Q: The target is a bacterial protein with an Activator of Hsp90 ATPase homologue 1/2-like C-terminal domain: MATKHIIWRLHLKSPPKHVFTLLNTAEGRERFWCEKSSETDTGILFEFPNGMKYIGKVYERATDKVFKIDYFHSSVAFELEKNAIGGTDLTLTNSRVSNDEYEQMKAGWVSVLLNLKAVADFGIDLRNHDQGKTWDQGYVDN

The starting binder is a nanobody: QVQLVETGGGLVQPGGSLRLSCTASGFSGSSSFATWYRQAPGKQRELVAVISLDETNINYTDSVRGRFTISRDNTKNMVYLQMNSLKPEDTAVYYCNVFFSTSWGQGTQVTVSS

Computed backbone of the complex, before any changes:
């Protein structure tokens, strides 16, 4: 099957250590990415607002620099570089994305990344947390 | 645009069986997951079952485990839900979906009553 890749960039005021902690911990991921998360024997468990669950194998954890996992049978890498104001320039690369899943994955990352910025830089949760108002029902904020 | 069509619902007595079918068009058959959801009157839509493209990842919500079986035929781009030992609590509109698509079908009504 043909695949595509997705590249997004995010400019954060928060330093790489803080951003990495949000990515690398269950508590951190629950603040912007999913409703519940945990470490399992085979990878990171994600539970989404519509009840979907996924376990993503960890490919790389380079402290404060790289977080790379299996995500819905694709590969997503977050690369963190310290910027000139002491914050983080983040690059997201999502490789081997199925053509059929590309549009939803590409748009979904924009939502997740803006949630990350809101939490990291401003301490604000933008998500509605309503199981009846989810992404697959057209809600960009869940 | 993905188009989803659910069929196979109906009225059955408790203990009966139904087989639901889902046709997805507008996909090349490469979706990593297909799912069945259901929505009972006055309740939120809930996940029922999920099956991965290679069929190595199959999961069910606890209330249907052992009674329902999800399957797929990738050559026909079809997804199925075999529902056995049906209970009144299974009464709902059943919907299929593929990978968080925001395009939903009309669903198929399953009614279990004596």
């Amino acid at each position: 099957m043909a695949t595509k890749h997705i590249i997004w960039r995010l400019h954060l005021k928060s330093p790489p250590k803080h951003v990495f902690t949000l990515l690398n911990t269950a508590e951190g991921r629950e603040r912007f990415w999913c409703e519940k998360s945990s470490e399992t024997d085979t990878g990171i468990l994600f539970e989404f607002p519509n009840g979907m669950k996924y376990i993503g194998k960890v490919y790389e954890r380079a402290t404060d620099k790289v977080f790379k996992i299996d995500y819905f049978h694709s590969s997503v890498a977050f690369e963190l570089e310290k910027n000139a104001i002491g914050g983080t320039d983040l690059t997201l690369t999502n490789s081997r994305v199925s053509n059929d899943e590309y549009e939803q994955m590409k748009a979904g990352w924009v939502s997740v990344l803006l949630n990350l910025k809101a939490v990291a830089d401003f301490g604000i949760d933008l998500r509605n947390h309503d199981q009846g108002k989810t992404w697959d029902q057209g809600y960009v904020d869940n | 645009q993905v188009q989803l069509v659910e069929t196979g619902g109906g009225l059955v007595q408790p203990g009966g069986s139904l087989r639901l079918s889902c046709t997805a068009s507008g996909f090349s058959g490469s979706s990593s997951f297909a799912t069945w959801y259901r929505q009972a009157p006055g309740k939120q839509r809930e996940l029922v079952a999920v099956i991965s493209l290679d069929e190595t990842n199959i999961n069910y919500t606890d209330s249907v485990r052992g009674r329902f079986t999800i399957s797929r035929d990738n050559t026909k781009n079809m997804v199925y839900l075999q529902m056995n030992s049906l209970k009144p609590e299974d009464t709902a509109v059943y919907y299929c979906n593929v990978f968080f698509s925001t395009s939903w079908g009309q669903g198929t009504q399953v009614t279990v009553s004596s």

Where do they meet?

A: Numbering each chain sequentially, the binder's CDR1 loop faces the acidic target residues D100 and E101. Binder phenylalanines cover target M52 and F72, while the framework reaches target N50, D130 and D136. All structures and binding effects here are computed, not measured. Each trial mutates the template, the best design so far.

Q: Binder S32 hydrogen-bonds to target E101, and binder S52 grazes target H73. Does S32E/S52N weaken binding?

A: Yes, the prediction says it does, and no reliable pose emerges. Glutamate may repel target E101, though the two mutations aren't separated.

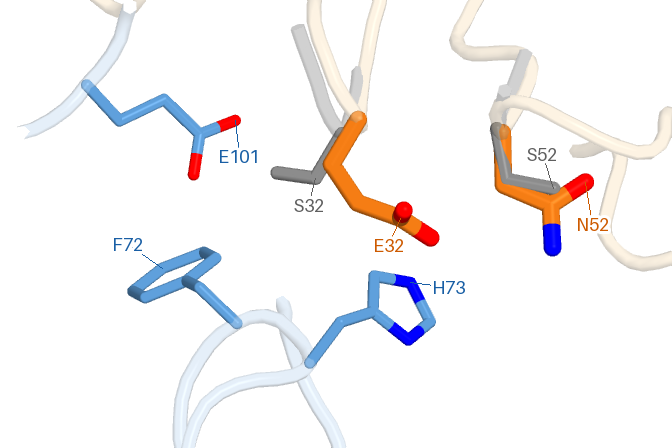
S32E/S52N is overlaid on the template's pose, with old side chains gray, new ones orange, and target F72, H73 and E101 blue. Throughout, dashed lines are the polar contacts of just the one model drawn; only those that persist from model to model count as bonds in the text.

Q: With S32K alone, opposite target E101, does the binder become less sticky?

A: Yes, it is predicted to be less sticky, with an uncertain pose. Even a complementary charge fails, suggesting that serine's size and hydrogen bonding matter.

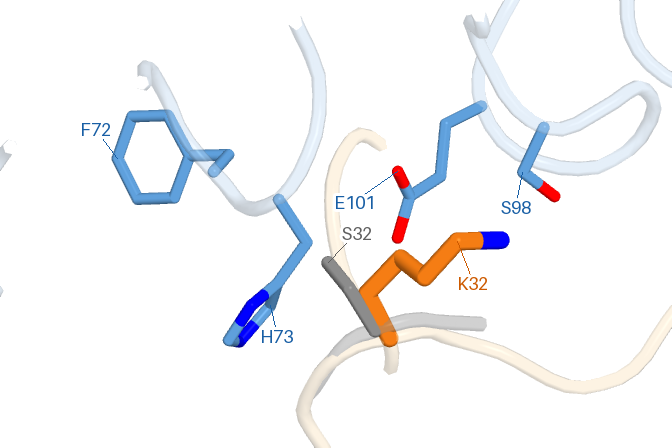
S32K is overlaid near target H73, S98 and E101.

Q: Binder F99 nestles among target F72, E101, Q104 and M105. Tell me if F99Y compromises binding.

A: Yes, predicted binding is compromised, and no pose is dependable. This partly hydrophobic pocket may not accommodate a hydroxyl.

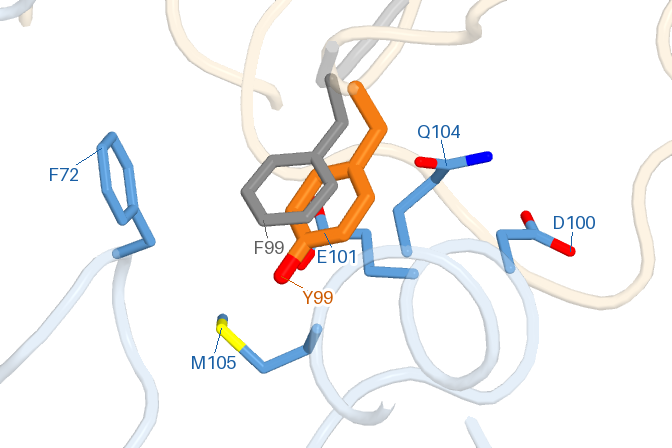
F99Y is overlaid among target F72, E101, Q104 and M105.

Q: Binder F27 rests against target D100. In which direction does F27S/F99Y push binding?

A: Downward, as modelled, with no settled pose. F99Y hurts alone, so the serine's effect is unclear.

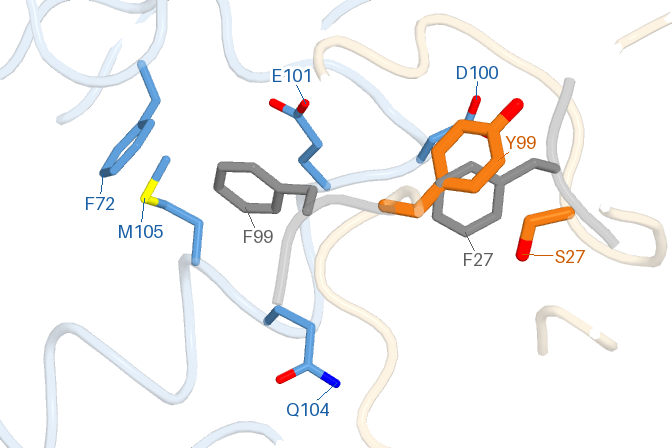
F27S/F99Y is overlaid near target F72, D100 and M105.

Q: Binder S28 hydrogen-bonds to target D100, and binder T102 contacts target D136. Does S28N/T102I weaken binding?

A: Yes, computed binding weakens, and the pose is unresolved. Either mutation could spoil a small polar residue's fit against an aspartate.

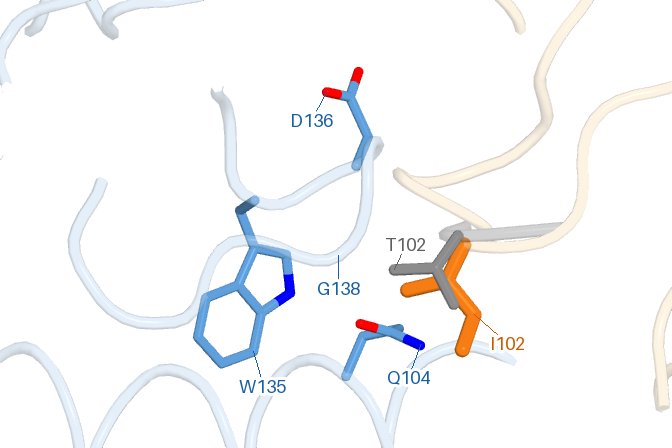
T102I is overlaid near target W135 and D136.

Q: The backbone of binder G29 hydrogen-bonds to target D100, and binder T35 brushes target M52. Is G29R/T35Y less sticky?

A: Yes, by prediction, and it finds no convincing placement. Both replacements are much larger, so crowding is plausible.

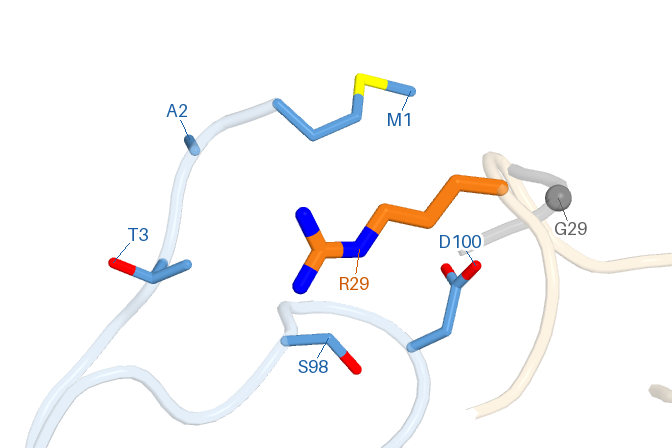
G29R appears with target M1, S98 and D100.

Q: Tell me if S28D/F99L, changing the serine at target D100 and the ring at target F72, compromises binding.

A: Yes, it is expected to, and the pose is doubtful. Aspartate may repel target D100, or leucine may underfill the pocket.

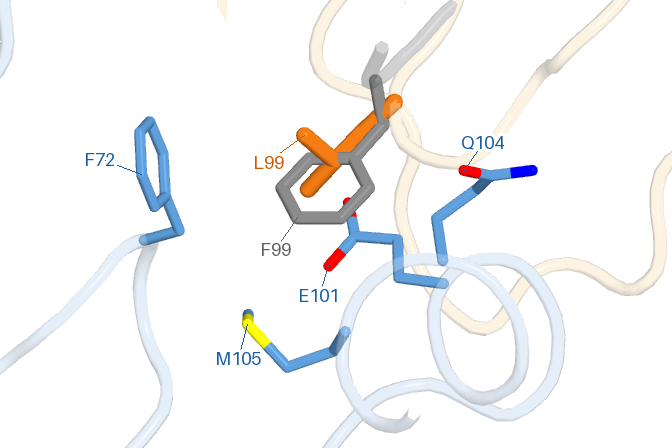
F99L is overlaid among target F72, E101, Q104 and M105.

Q: In which direction does F27H, swapping the ring against target D100, push binding?

A: Nowhere much; predicted binding stays put, as does the template. Histidine keeps that contact and adds a hydrogen bond, perhaps offset by the cost of shedding water.

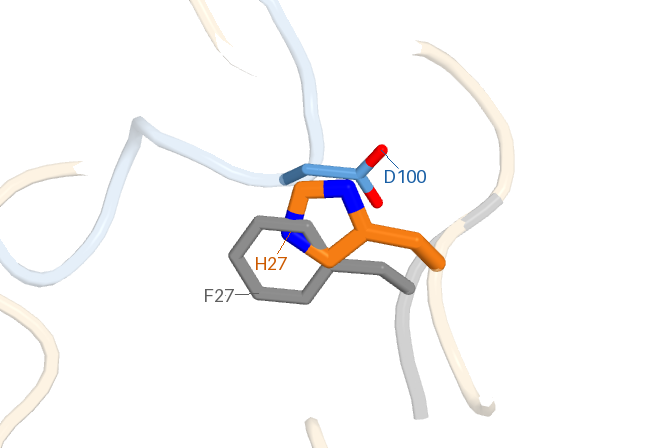
F27H appears beside target D100.

Q: Binder F100 lies against target M52 and F72. Does F100Y weaken binding?

A: Yes, modelled binding weakens, with no trustworthy pose. These nonpolar neighbours probably make a poor setting for a hydroxyl.

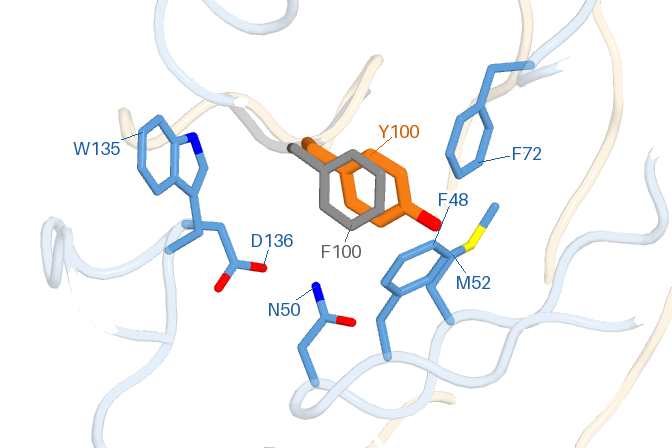
F100Y is overlaid near target M52, F72 and W135.

Q: Binder S31 skims target D100 and E101. With S31A/F100Y, is the binder less sticky?

A: Yes, it is computed to be, and its placement is unclear. F100Y could account for that, and alanine doesn't rescue it.

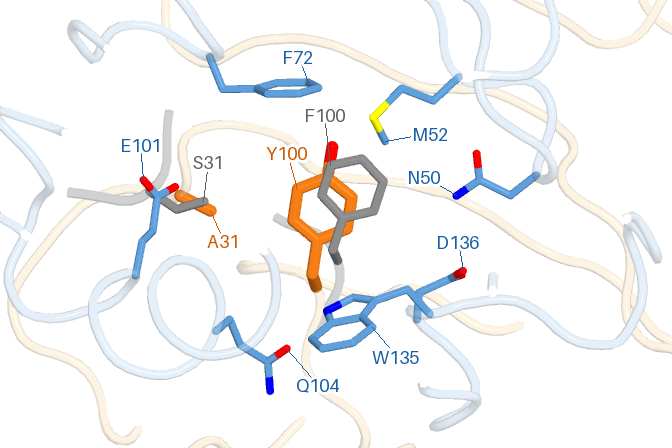
S31A/F100Y appears with target M52, F72 and E101.

Q: Tell me if G29F, at the backbone contact with target D100, compromises binding.

A: Yes, predicted binding suffers, without a clear pose. The loop may need glycine's compactness or flexibility.

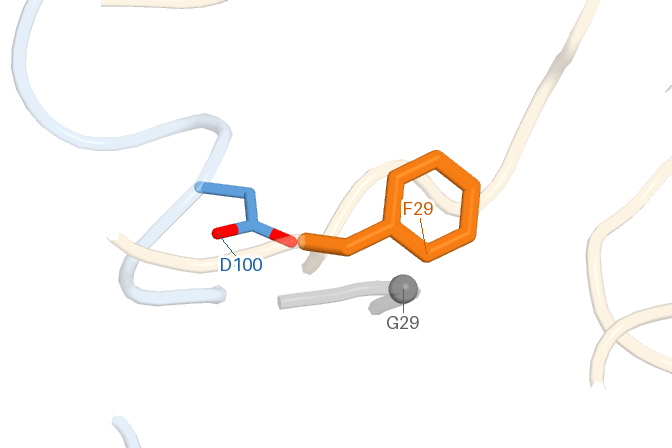
G29F is overlaid beside target D100.

Q: In which direction does F27W, enlarging the ring against target D100, push binding?

A: Upward, by prediction, and this becomes the template. Tryptophan spans target D100 and E101, and that broader coverage probably helps. Elsewhere, binder N59 meets target K53, while binder S30 loses its backbone hydrogen bond to target D100, binder F33 leaves target Y54, and binder Q44 loses its hydrogen bond to target D130.

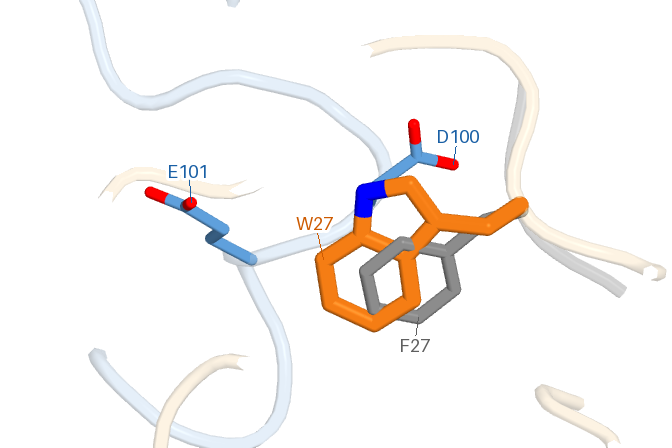
F27W appears with target D100 and E101.

Q: Binder D54 just reaches target H73, and binder T102 sits against target D136. Does D54P/T102L weaken binding?

A: Yes, predicted binding falls sharply, leaving no reliable pose. Proline may distort CDR2, or leucine may suit the target aspartate poorly.

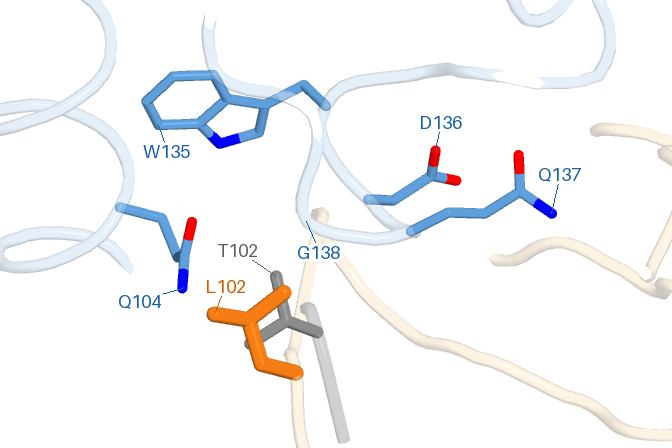
T102L appears with target W135, D136 and G138.

Q: Binder N57 hardly touches target K53, Y54 and I55. With N57Q, does the binder become less sticky?

A: No, it is predicted to become stickier, so N57Q joins F27W in the template. Glutamine lies against target Y54 and I55 and hydrogen-bonds to the latter's backbone. Its extra methylene likely supplies the reach to this strand. Binder Q44 regains its bond to target D130, while binder L47 leaves target N50.

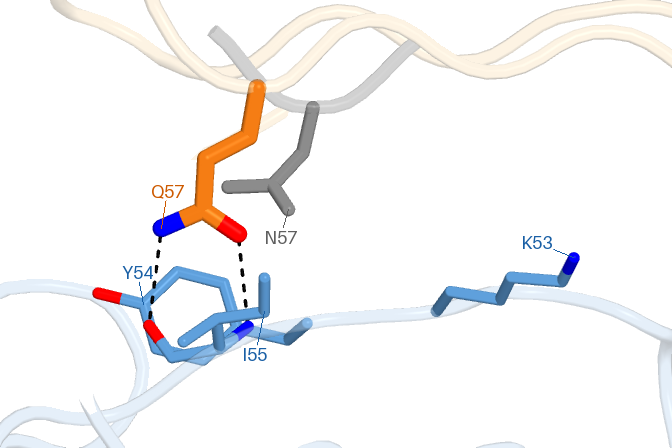
N57Q appears with target K53, Y54 and I55.

Q: Binder W27 covers target D100 and E101 and, like binder G29, now hydrogen-bonds to the former. Tell me if W27F/G29F compromises binding.

A: Yes, severely in the prediction, and the pose is uncertain. This undoes a helpful mutation and repeats a harmful one, so both probably contribute.

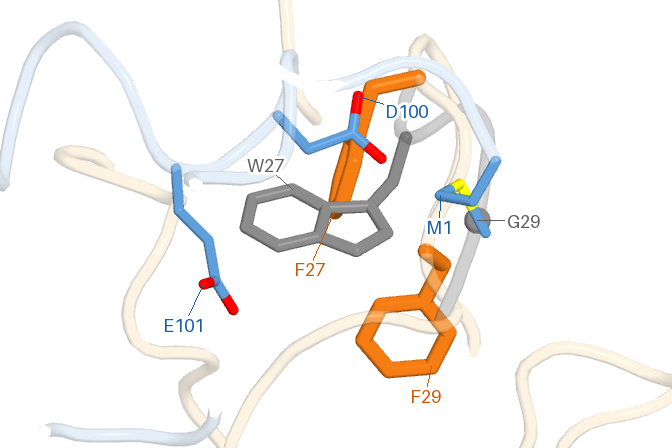
W27F/G29F is overlaid near target M1, D100 and E101.

Q: Binder N59 touches target K53, and binder F100 now contacts target F48, M52, F72 and W135. In which direction does N59E/F100Y push binding?

A: Steeply downward, as computed, with no dependable pose. Glutamate might pair with the lysine, but the already harmful F100Y obscures its effect.

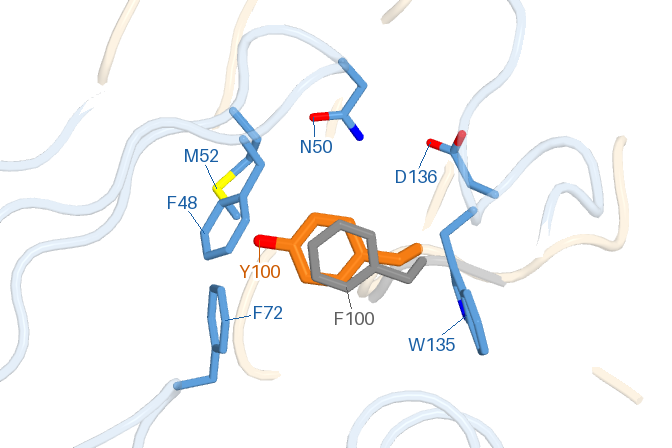
F100Y is overlaid among target F48, M52, F72 and W135.

Q: Does W27I/T102K, replacing the ring over target D100 and E101 and the threonine at target D136, weaken binding?

A: Yes, modelled binding drops greatly. Isoleucine still touches target D100 but loses the hydrogen bond and the contact with target E101. Lysine meets target G138 instead of pairing with D136. Binder D54 gains target H73, and binder Q44 leaves target G132. Losing the broad ring may matter, but neither mutation is isolated.

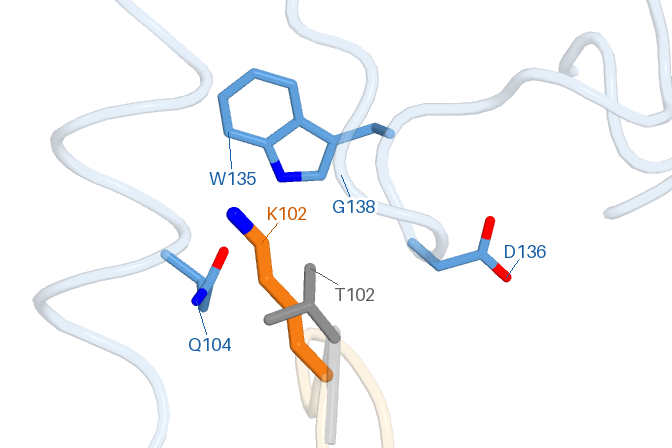
T102K appears with target D136 and G138.

Q: Binder S52 and S101 lightly touch target H73 and D136, respectively. With S52D/S101T, is the binder less sticky?

A: No, it is expected to be stickier, and both mutations enter the template. Aspartate hydrogen-bonds to target H73, while threonine only grazes target Q104 and D136. A carboxylate suits histidine, but the credit belongs to the pair.

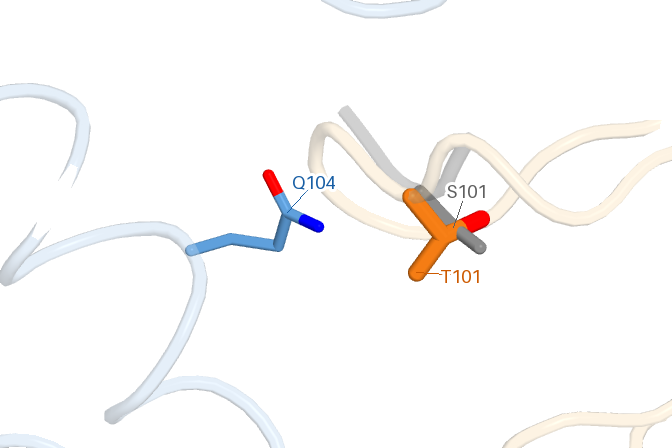
S101T appears beside target Q104.

Q: Which design is best overall?

A: F27W/S52D/N57Q/S101T, predicted to bind far better than the start, with a confidently modelled interface: QVQLVETGGGLVQPGGSLRLSCTASGWSGSSSFATWYRQAPGKQRELVAVIDLDETQINYTDSVRGRFTISRDNTKNMVYLQMNSLKPEDTAVYYCNVFFTTSWGQGTQVTVSS

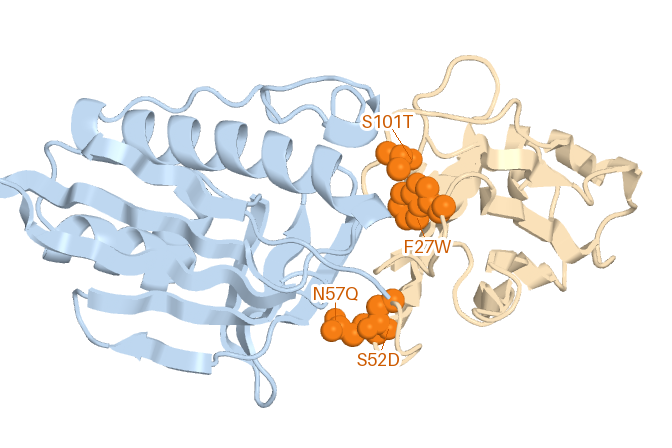
The whole complex shows the target in pale blue, the binder in pale orange and the mutated side chains as orange spheres.

Q: What does this target want from a binder?

A: The predictions favor phenylalanines at binder positions 99 and 100, around target F72. Against target D100 and E101, they favor a broad tryptophan at binder position 27, alongside the small, hydrogen-bonding S28, G29 and S32. In binder CDR2, they favor Q57 reaching the backbone of target I55, and D52 facing target H73, tested only together with binder T101.

They argue against tyrosine at binder positions 99 or 100, bulk at 29 and long charged side chains at 32. Binder T102 is probably worth keeping beside target D136, although its replacements all come with other mutations.